# Mutating a nanobody against a Pirellulaceae carboxypeptidase regulatory-like domain

A glutamate projects from a strand of the target, a carboxypeptidase regulatory-like domain-containing protein from Pirellulaceae. Beside it lie an alanine and a glycine, and beyond them a loop bearing methionine and valine.

Target sequence: MFLLLAVGLFAGCMGGAGDRPDTGKVTGVVTLDGSPLEGATVMFQPTEGRPSAGETDSSGKYVLMYSVDVEGAKVGQHTVTISKENQKFDGDGELTSSKETVPSKYNQKTELSEEVASGENTIDFPLTSK

Starting nanobody: QVQLVETGGGLVQPGGSLRLSCAASGFTFTKTYIGWARQVPGKGLEWVSYILSGGFELYQDSVKGRFTISRDNAKSTVYLQMNSLKPEDTAVYYCATKDKPSASVKDANSWGQGTQVTVSS

Computed backbone of the complex, before any changes:
């Protein structure tokens, strides 16, 4: 009984993998001044290769995606940016303004650096507006 | 009510290009992850590309560099520019929404009716 279940699980789980870098899953919570920061983009840029990104939900939680098929980010060191731009549009739908609402030390002038390990990573960002 | 309407499919020769459009209504477009999944004959449903609310683009490895997703928030429309098409890209392409990033097509909230793309050899 259990051997048949195990064989089925192995057969169903192992399709589709190609050559790709080692990745670790990354989740966490972003707060600004102690409150969850909803709708922010969290981007992990590795030393080499493509970035991973996620967006925070109403509780400030994010999950990084490397590709449509792969959650997480490359194993190794990353520069991290966190941004939330307020965008305004005119009556014709043209962008008229875009204002960053997260302090520049977390995006344009980011001081954030994190290491991603293989397996699961929980990385929180308790940001301050000062 | 949520509606997703795909257009732009058709028959094209290998190496050709097509541009798919998905007109969306009935939800807050600017706060939704939206993109394209496809049903390849004899295979399961798979994500091709989707774009996060903040504009970050995600691609399946087999289409990265050939396909480009974009969104026009003013028109509530998402596009898929498909270049250098291969017979393996033959599929029904569906516009779909989701509210969280994940690798699973089962996390999609809403689906369009699909548009056929056929790349003849």
């Amino acid at each position: 009984m259990f051997l048949l279940l195990a064989v089925g699980l192995f057969a169903g789980c192992m399709g589709g993998a190609g050559d790709r870098p080692d990745t670790g899953k990354v989740t966490g919570v972003v707060t600004l001044d102690g409150s969850p920061l909803e709708g922010a983009t969290v981007m992990f840029q590795p030393t080499e290769g493509r970035p991973s990104a996620g967006e925070t939900d109403s509780s400030g939680k994010y999950v990084l995606m490397y590709s449509v098929d792969v959650e997480g980010a490359k194993v190794g060191q990353h520069t991290v940016t966190i941004s939330k731009e307020n965008q305004k549009f005119d009556g014709d739908g043209e962008l008229t303004s875009s204002k960053e609402t997260v302090p520049s030390k977390y995006n344009q002038k980011t001081e954030l650096s994190e290491e991603v390990a293989s397996g699961e990573n929980t990385i929180d960002f308790p940001l301050t507006s000062k | 009510q949520v509606q997703l309407v795909e257009t732009g499919g058709g028959l094209v020769q290998p190496g050709g290009s097509l541009r798919l459009s998905c007109a969306a209504s009935g939800f807050t477009f600017t706060k939704t992850y939206i993109g394209w999944a496809r049903q390849v004959p004899g295979k399961g449903l798979e994500w091709v590309s989707y774009i996060l609310s903040g504009g970050f683009e995600l691609y399946q490895d087999s289409v990265k560099g050939r396909f480009t997703i974009s969104r026009d928030n003013a028109k509530s429309t998402v596009y898929l520019q498909m270049n250098s098409l291969k017979p393996e890209d033959t599929a029904v392409y569906y516009c779909a929404t989701k509210d969280k990033p994940s690798a699973s097509v089962k996390d999609a909230n809403s689906w369009g009716q699909g548009t056929q793309v056929t790349v003849s050899s």

In the starting model, binder CDR1 and CDR2 met that glutamate, Glu55, and CDR2 extended to target Met65 and Val68. Nothing was measured: all structures and binding effects were computed. Numbering is sequential along each chain rather than by an antibody scheme. Each candidate carried binder mutations made on, and compared with, the best design so far, called the reference.

## 1. Leu58→Val

Leu58 in CDR2 rested against target Met65 and Ser67. Introduced into this binder, Leu58→Val was a large setback for predicted binding. No reliable pose emerged; perhaps the shorter, β-branched valine could not reach the loop.

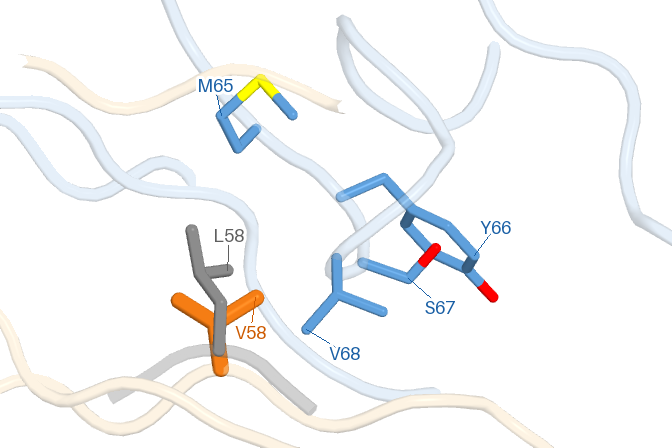
Leu58→Val near target Met65 and Ser67, with the old side chain gray, the new one orange and target residues blue. These views use one predicted model apiece and draw its polar contacts as dashes; the description keeps to bonds found in a majority of the models.

## 2. Tyr33→Arg + Leu52→Tyr + Ser53→Tyr

The binder was altered at three residues touching target Glu55, Ser53 through hydrogen bonds. Its modelled grip loosened. Arg33 formed a salt bridge with Glu55, and Tyr52 and Tyr53 hydrogen-bonded to the target backbone at Ala53 and Gly39, respectively. Losing the serine hydroxyl's bond may have outweighed these gains, though no mutation was isolated.

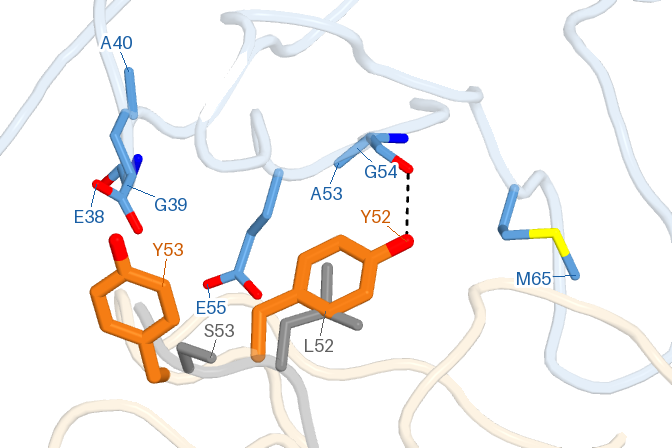
Leu52→Tyr + Ser53→Tyr near target Gly39, Ala53 and Glu55.

## 3. Pro101→Ala

Pro101 in CDR3 lay against target Met65. Modelling suggested that, upon Pro101→Ala, the binder gained affinity, and this candidate became the reference. Alanine touched the same methionine, so the contacts did not explain the gain. Removing proline's backbone constraint may have let CDR3 settle better.

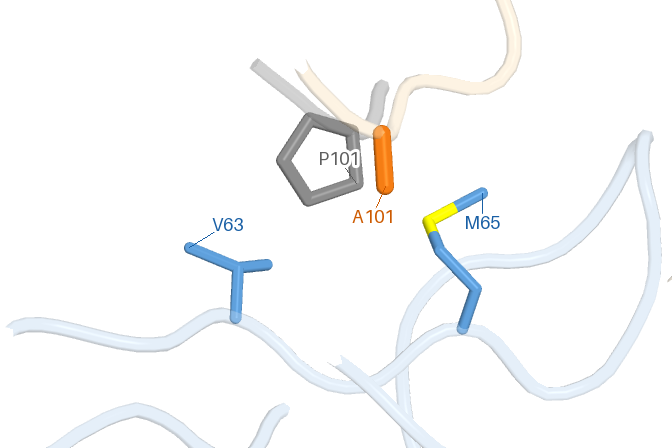
Pro101→Ala near target Val63 and Met65.

## 4. Gly54→Asn

Binder Gly54 hydrogen-bonded through its backbone to target Glu55. Gly54→Asn was flagged as probably much looser than the reference in the prediction. Asn54 bonded to target Thr41 and binder Tyr33 to Glu55, but the backbone bonds from binder positions 53 and 54 to Glu55 disappeared. This turn may need glycine's flexibility.

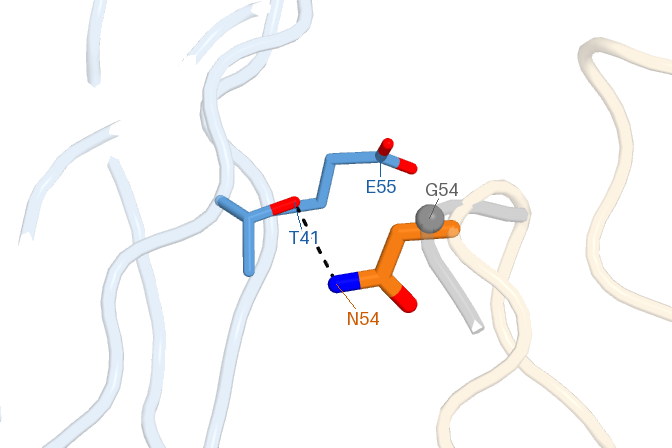
Gly54→Asn near target Thr41 and Glu55.

## 5. Phe56→Asn + Tyr59→Phe + Ala103→Leu

Binder Phe56 covered target Met43, Pro51 and Ala53, Tyr59 shared a backbone hydrogen bond with target Val68, and Ala103 touched target Asp69. Together, the mutations were a large predicted setback. The binder could not be placed reliably. Putting a polar amide on a nonpolar patch was a plausible cause, untested alone.

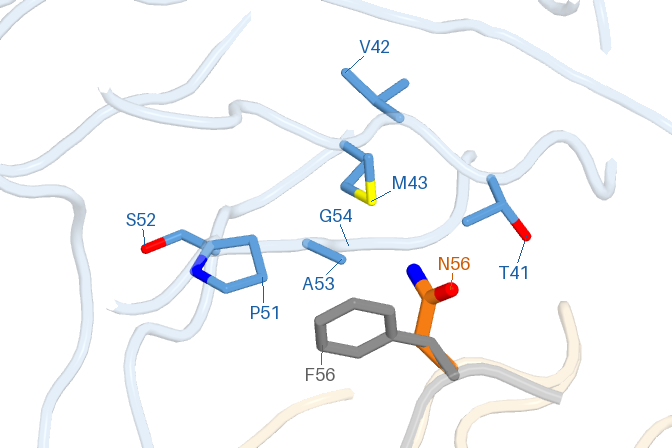
Phe56→Asn, overlaid on the reference pose, near target Met43, Pro51 and Ala53.

## 6. Tyr33→His

Tyr33 in CDR1, which leaned on target Glu55, was changed to histidine. The computed grip weakened. His33 still touched Glu55, while binder Leu52 lost that contact and binder Ala74 reached target Phe89. These shifts offered no clear explanation.

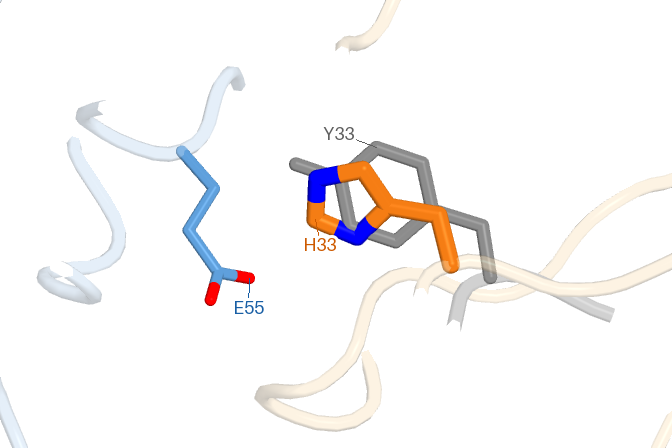
Tyr33→His beside target Glu55.

## 7. Leu52→Phe

Binder Leu52 lay over target Gly54 and Glu55. Modelling suggested that, upon Leu52→Phe, the binder roughly retained its affinity, and the reference stayed unchanged. The ring kept both contacts and added target Ala53. This stretch of strand apparently accommodated either hydrophobic side chain.

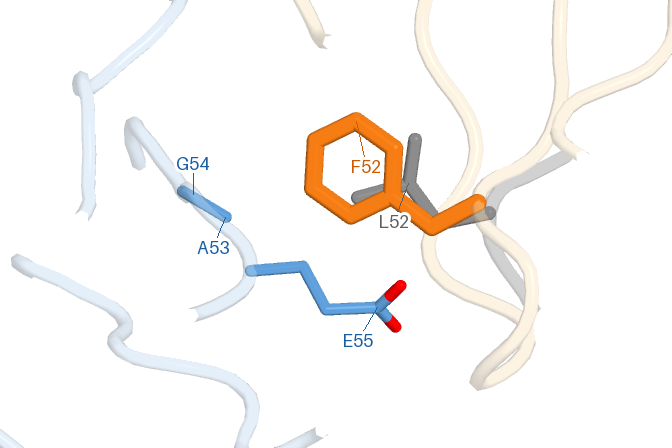
Leu52→Phe near target Ala53, Gly54 and Glu55.

## 8. Tyr33→Ser

Binder Tyr33 still rested on target Glu55. Introduced here, Tyr33→Ser improved predicted binding and joined Ala101 in the reference. Ser33 hydrogen-bonded to Glu55, and binder Asn73, Ala74 and Lys100 gained contacts with target Gln87, Phe89 and Glu55, respectively. Glu55 lost its contact with binder Leu52 and its backbone bonds from binder Ser53 and Gly54. A hydroxyl on a short side chain probably suited the carboxylate better than either ring had.

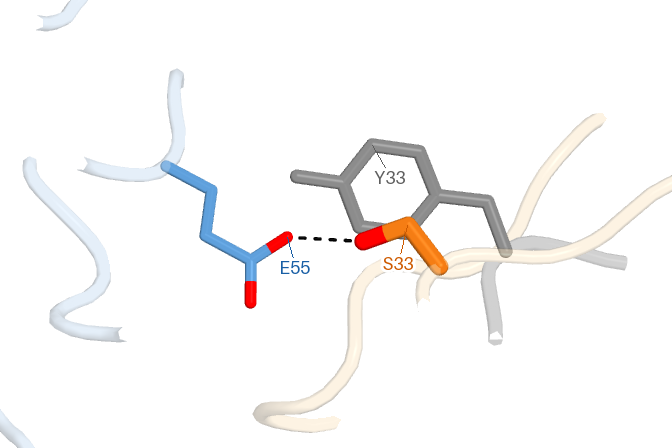
Tyr33→Ser beside target Glu55.

## 9. Tyr50→Trp

Tyr50 in CDR2 sat against target Val68. The prediction flagged Tyr50→Trp as probably looser than the reference. Tryptophan only grazed Val68, although binder Leu58 now reached it. The wider ring may have fitted poorly against this loop.

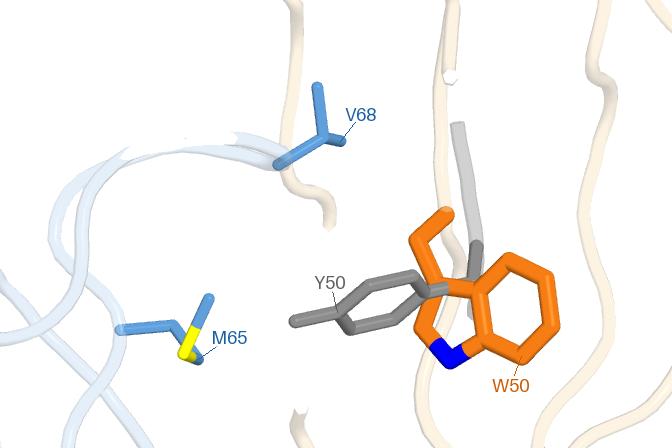
Tyr50→Trp near target Met65 and Val68.

## 10. Leu58→Trp + Tyr59→Val + Ala101→Leu

Binder Leu58 touched target Met65 and Ser67, Tyr59 bonded to the backbone of target Val68, and Ala101 now lay against target Asp57 and Lys61. With all three altered, the modelled grip loosened greatly. No dependable complex was obtained, leaving crowding by the two larger side chains as only a guess.

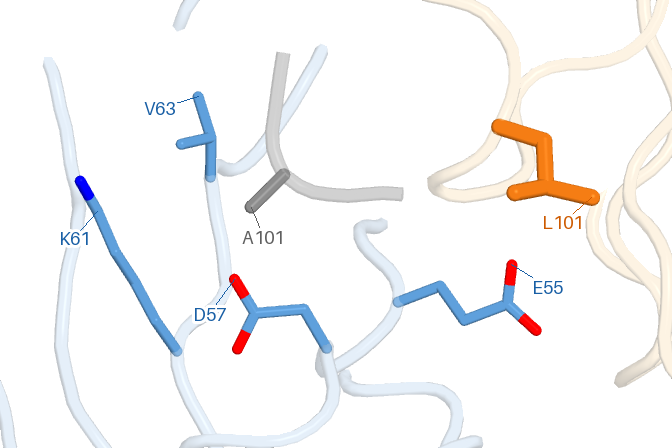
Ala101→Leu, overlaid on the reference pose, near target Asp57 and Lys61.

## 11. Ser53→Leu

The hydroxyl of binder Ser53 bonded to target Glu55. Modelling suggested that, upon Ser53→Leu, the binder lost considerable affinity. Leucine pressed against Glu55 and bonded to it through the backbone, while binder Ala74 left target Phe89. Covering a carboxylate with hydrocarbon while removing its hydroxyl partner was probably costly.

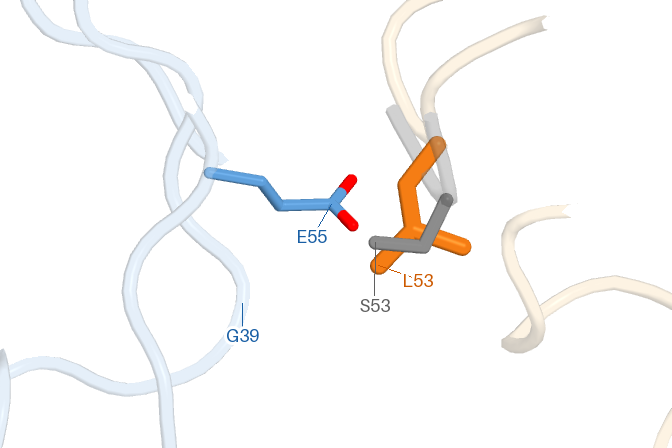
Ser53→Leu near target Gly39 and Glu55.

## 12. Lys100→Ser

Lys100 in CDR3 stretched along target Glu55, Thr56 and Asp57. Lys100→Ser was flagged as likely to bind more loosely in the model. Serine reached only Glu55, and binder Ala101 lost target Lys61. Lysine's length, and perhaps its charge near two acids, seemed useful in this reference.

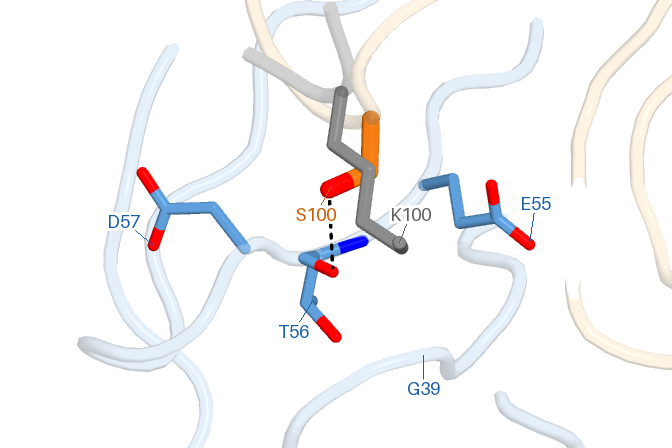
Lys100→Ser near target Glu55, Thr56 and Asp57.

## 13. Leu58→Ala

Binder Leu58 still contacted target Met65 and Ser67. Leu58→Ala was a large setback for computed binding. Alanine lost both contacts and merely brushed target Val68, while CDR3 withdrew from target Thr56, Asp57 and Lys61. Like valine, it was probably too short for this space.

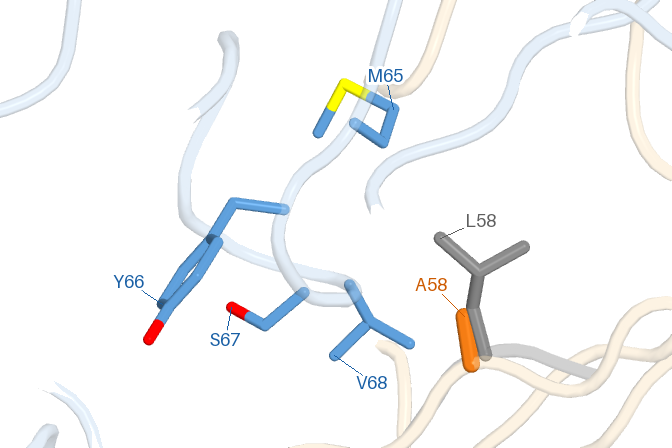
Leu58→Ala near target Met65, Ser67 and Val68.

## 14. Tyr50→Ile + Ser53→Thr + Gly54→Asp

The binder was altered at Tyr50, which touched target Val68, at Ser53, which bonded to target Glu55, and at Gly54, which now skimmed target Thr41 and Glu55. Its predicted grip weakened sharply. There was no trustworthy pose to inspect. The new aspartate might have repelled Glu55, but any of the three could have contributed.

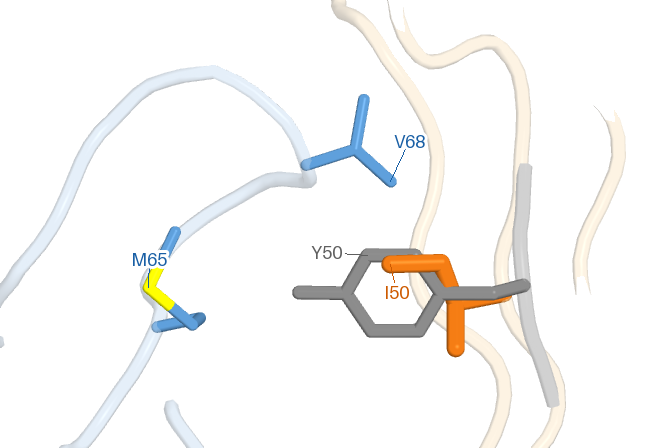
Tyr50→Ile, overlaid on the reference pose, near target Met65 and Val68.

## 15. Leu52→Phe + Leu58→Phe + Lys100→Ser

Binder Leu52 touched target Gly54, Leu58 met target Met65 and Ser67, and Lys100 spanned target Glu55 to Asp57. Modelling suggested that, upon these mutations, the binder gained affinity, and all three were carried forward.

Phe52 covered target Ala53 through Glu55, Phe58 kept leucine's contacts and added Ala53, and Ser100 made only glancing contacts. Binder Lys31 gained a salt bridge to target Glu38, and binder Tyr50 bonded to the target backbone at Ser67 and Val68, though binder Tyr59 lost its backbone bond.

Alone, Phe52 had been neutral in an earlier reference and Ser100 unfavorable. That suggested a role for Phe58 or for the combination, perhaps through two rings sharing the flat strand surface, but Phe58 was never tried separately.

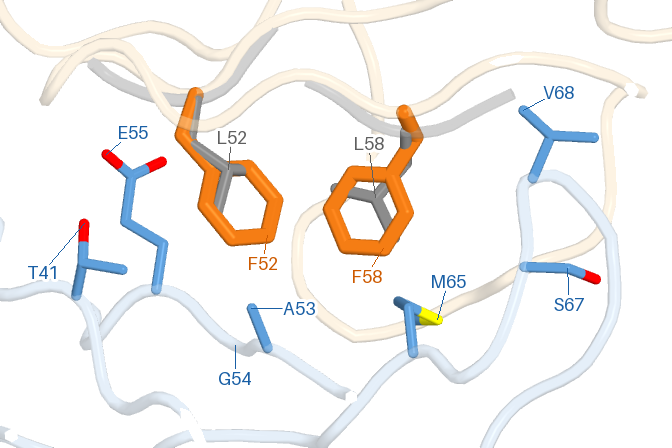
Leu52→Phe + Leu58→Phe near target Ala53, Gly54, Glu55, Met65 and Ser67.

## 16. Ser102→Trp

Ser102 in CDR3 lightly brushed target Met65. The prediction flagged Ser102→Trp as probably far looser than the reference. Tryptophan made no closer contact, and the binder lost its salt bridge to target Glu38, its hydrogen bond to target Ser67 and the contact between Ala103 and target Asp69. The added bulk may have shifted the whole binder.

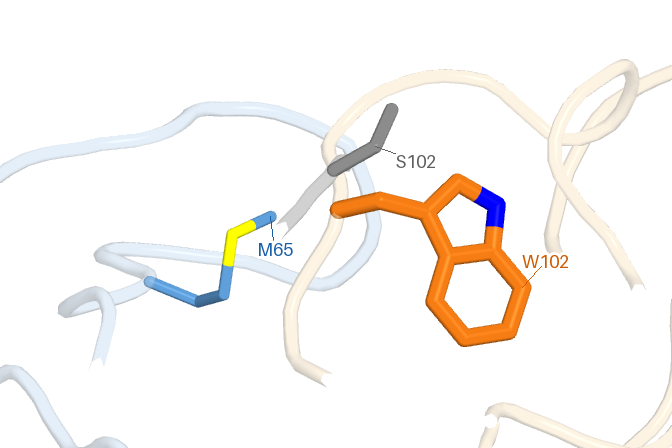
Ser102→Trp beside target Met65.

## What the predictions favored

Candidate 15 was the best overall, carrying Tyr33→Ser + Leu52→Phe + Leu58→Phe + Lys100→Ser + Pro101→Ala. Its predicted binding was far better than that of the starting nanobody, and its interface was modelled with confidence.

Final sequence: QVQLVETGGGLVQPGGSLRLSCAASGFTFTKTSIGWARQVPGKGLEWVSYIFSGGFEFYQDSVKGRFTISRDNAKSTVYLQMNSLKPEDTAVYYCATKDSASASVKDANSWGQGTQVTVSS

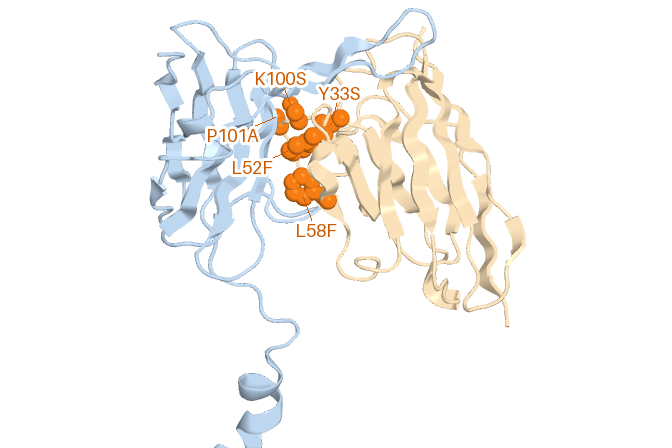
The final complex, with the target pale blue, the binder pale orange and side chains that differ from the start as orange spheres.

Around target Glu55, the predictions favored small hydrogen-bond donors: serines at binder positions 33 and 53, and the backbone of binder Gly54. Across target Met43, Ala53, Gly54 and Met65, they favored substantial hydrophobic side chains, with leucine or phenylalanine at binder positions 52 and 58 and phenylalanine retained at 56. Binder Trp47 and Tyr50 covered target Val68, with the tyrosine also bonding to the loop's backbone. At the edges, binder Lys31 and Asp61 paired with target Glu38 and Arg50, though neither was tested by mutation.

In CDR3, alanine was preferred to proline at 101, while serine at 100 was carried forward only alongside the two new phenylalanines. The predictions argued against shortening binder residue 58, placing histidine at 33, leucine at 53 or asparagine at 54, and introducing tryptophan at 50 or 102.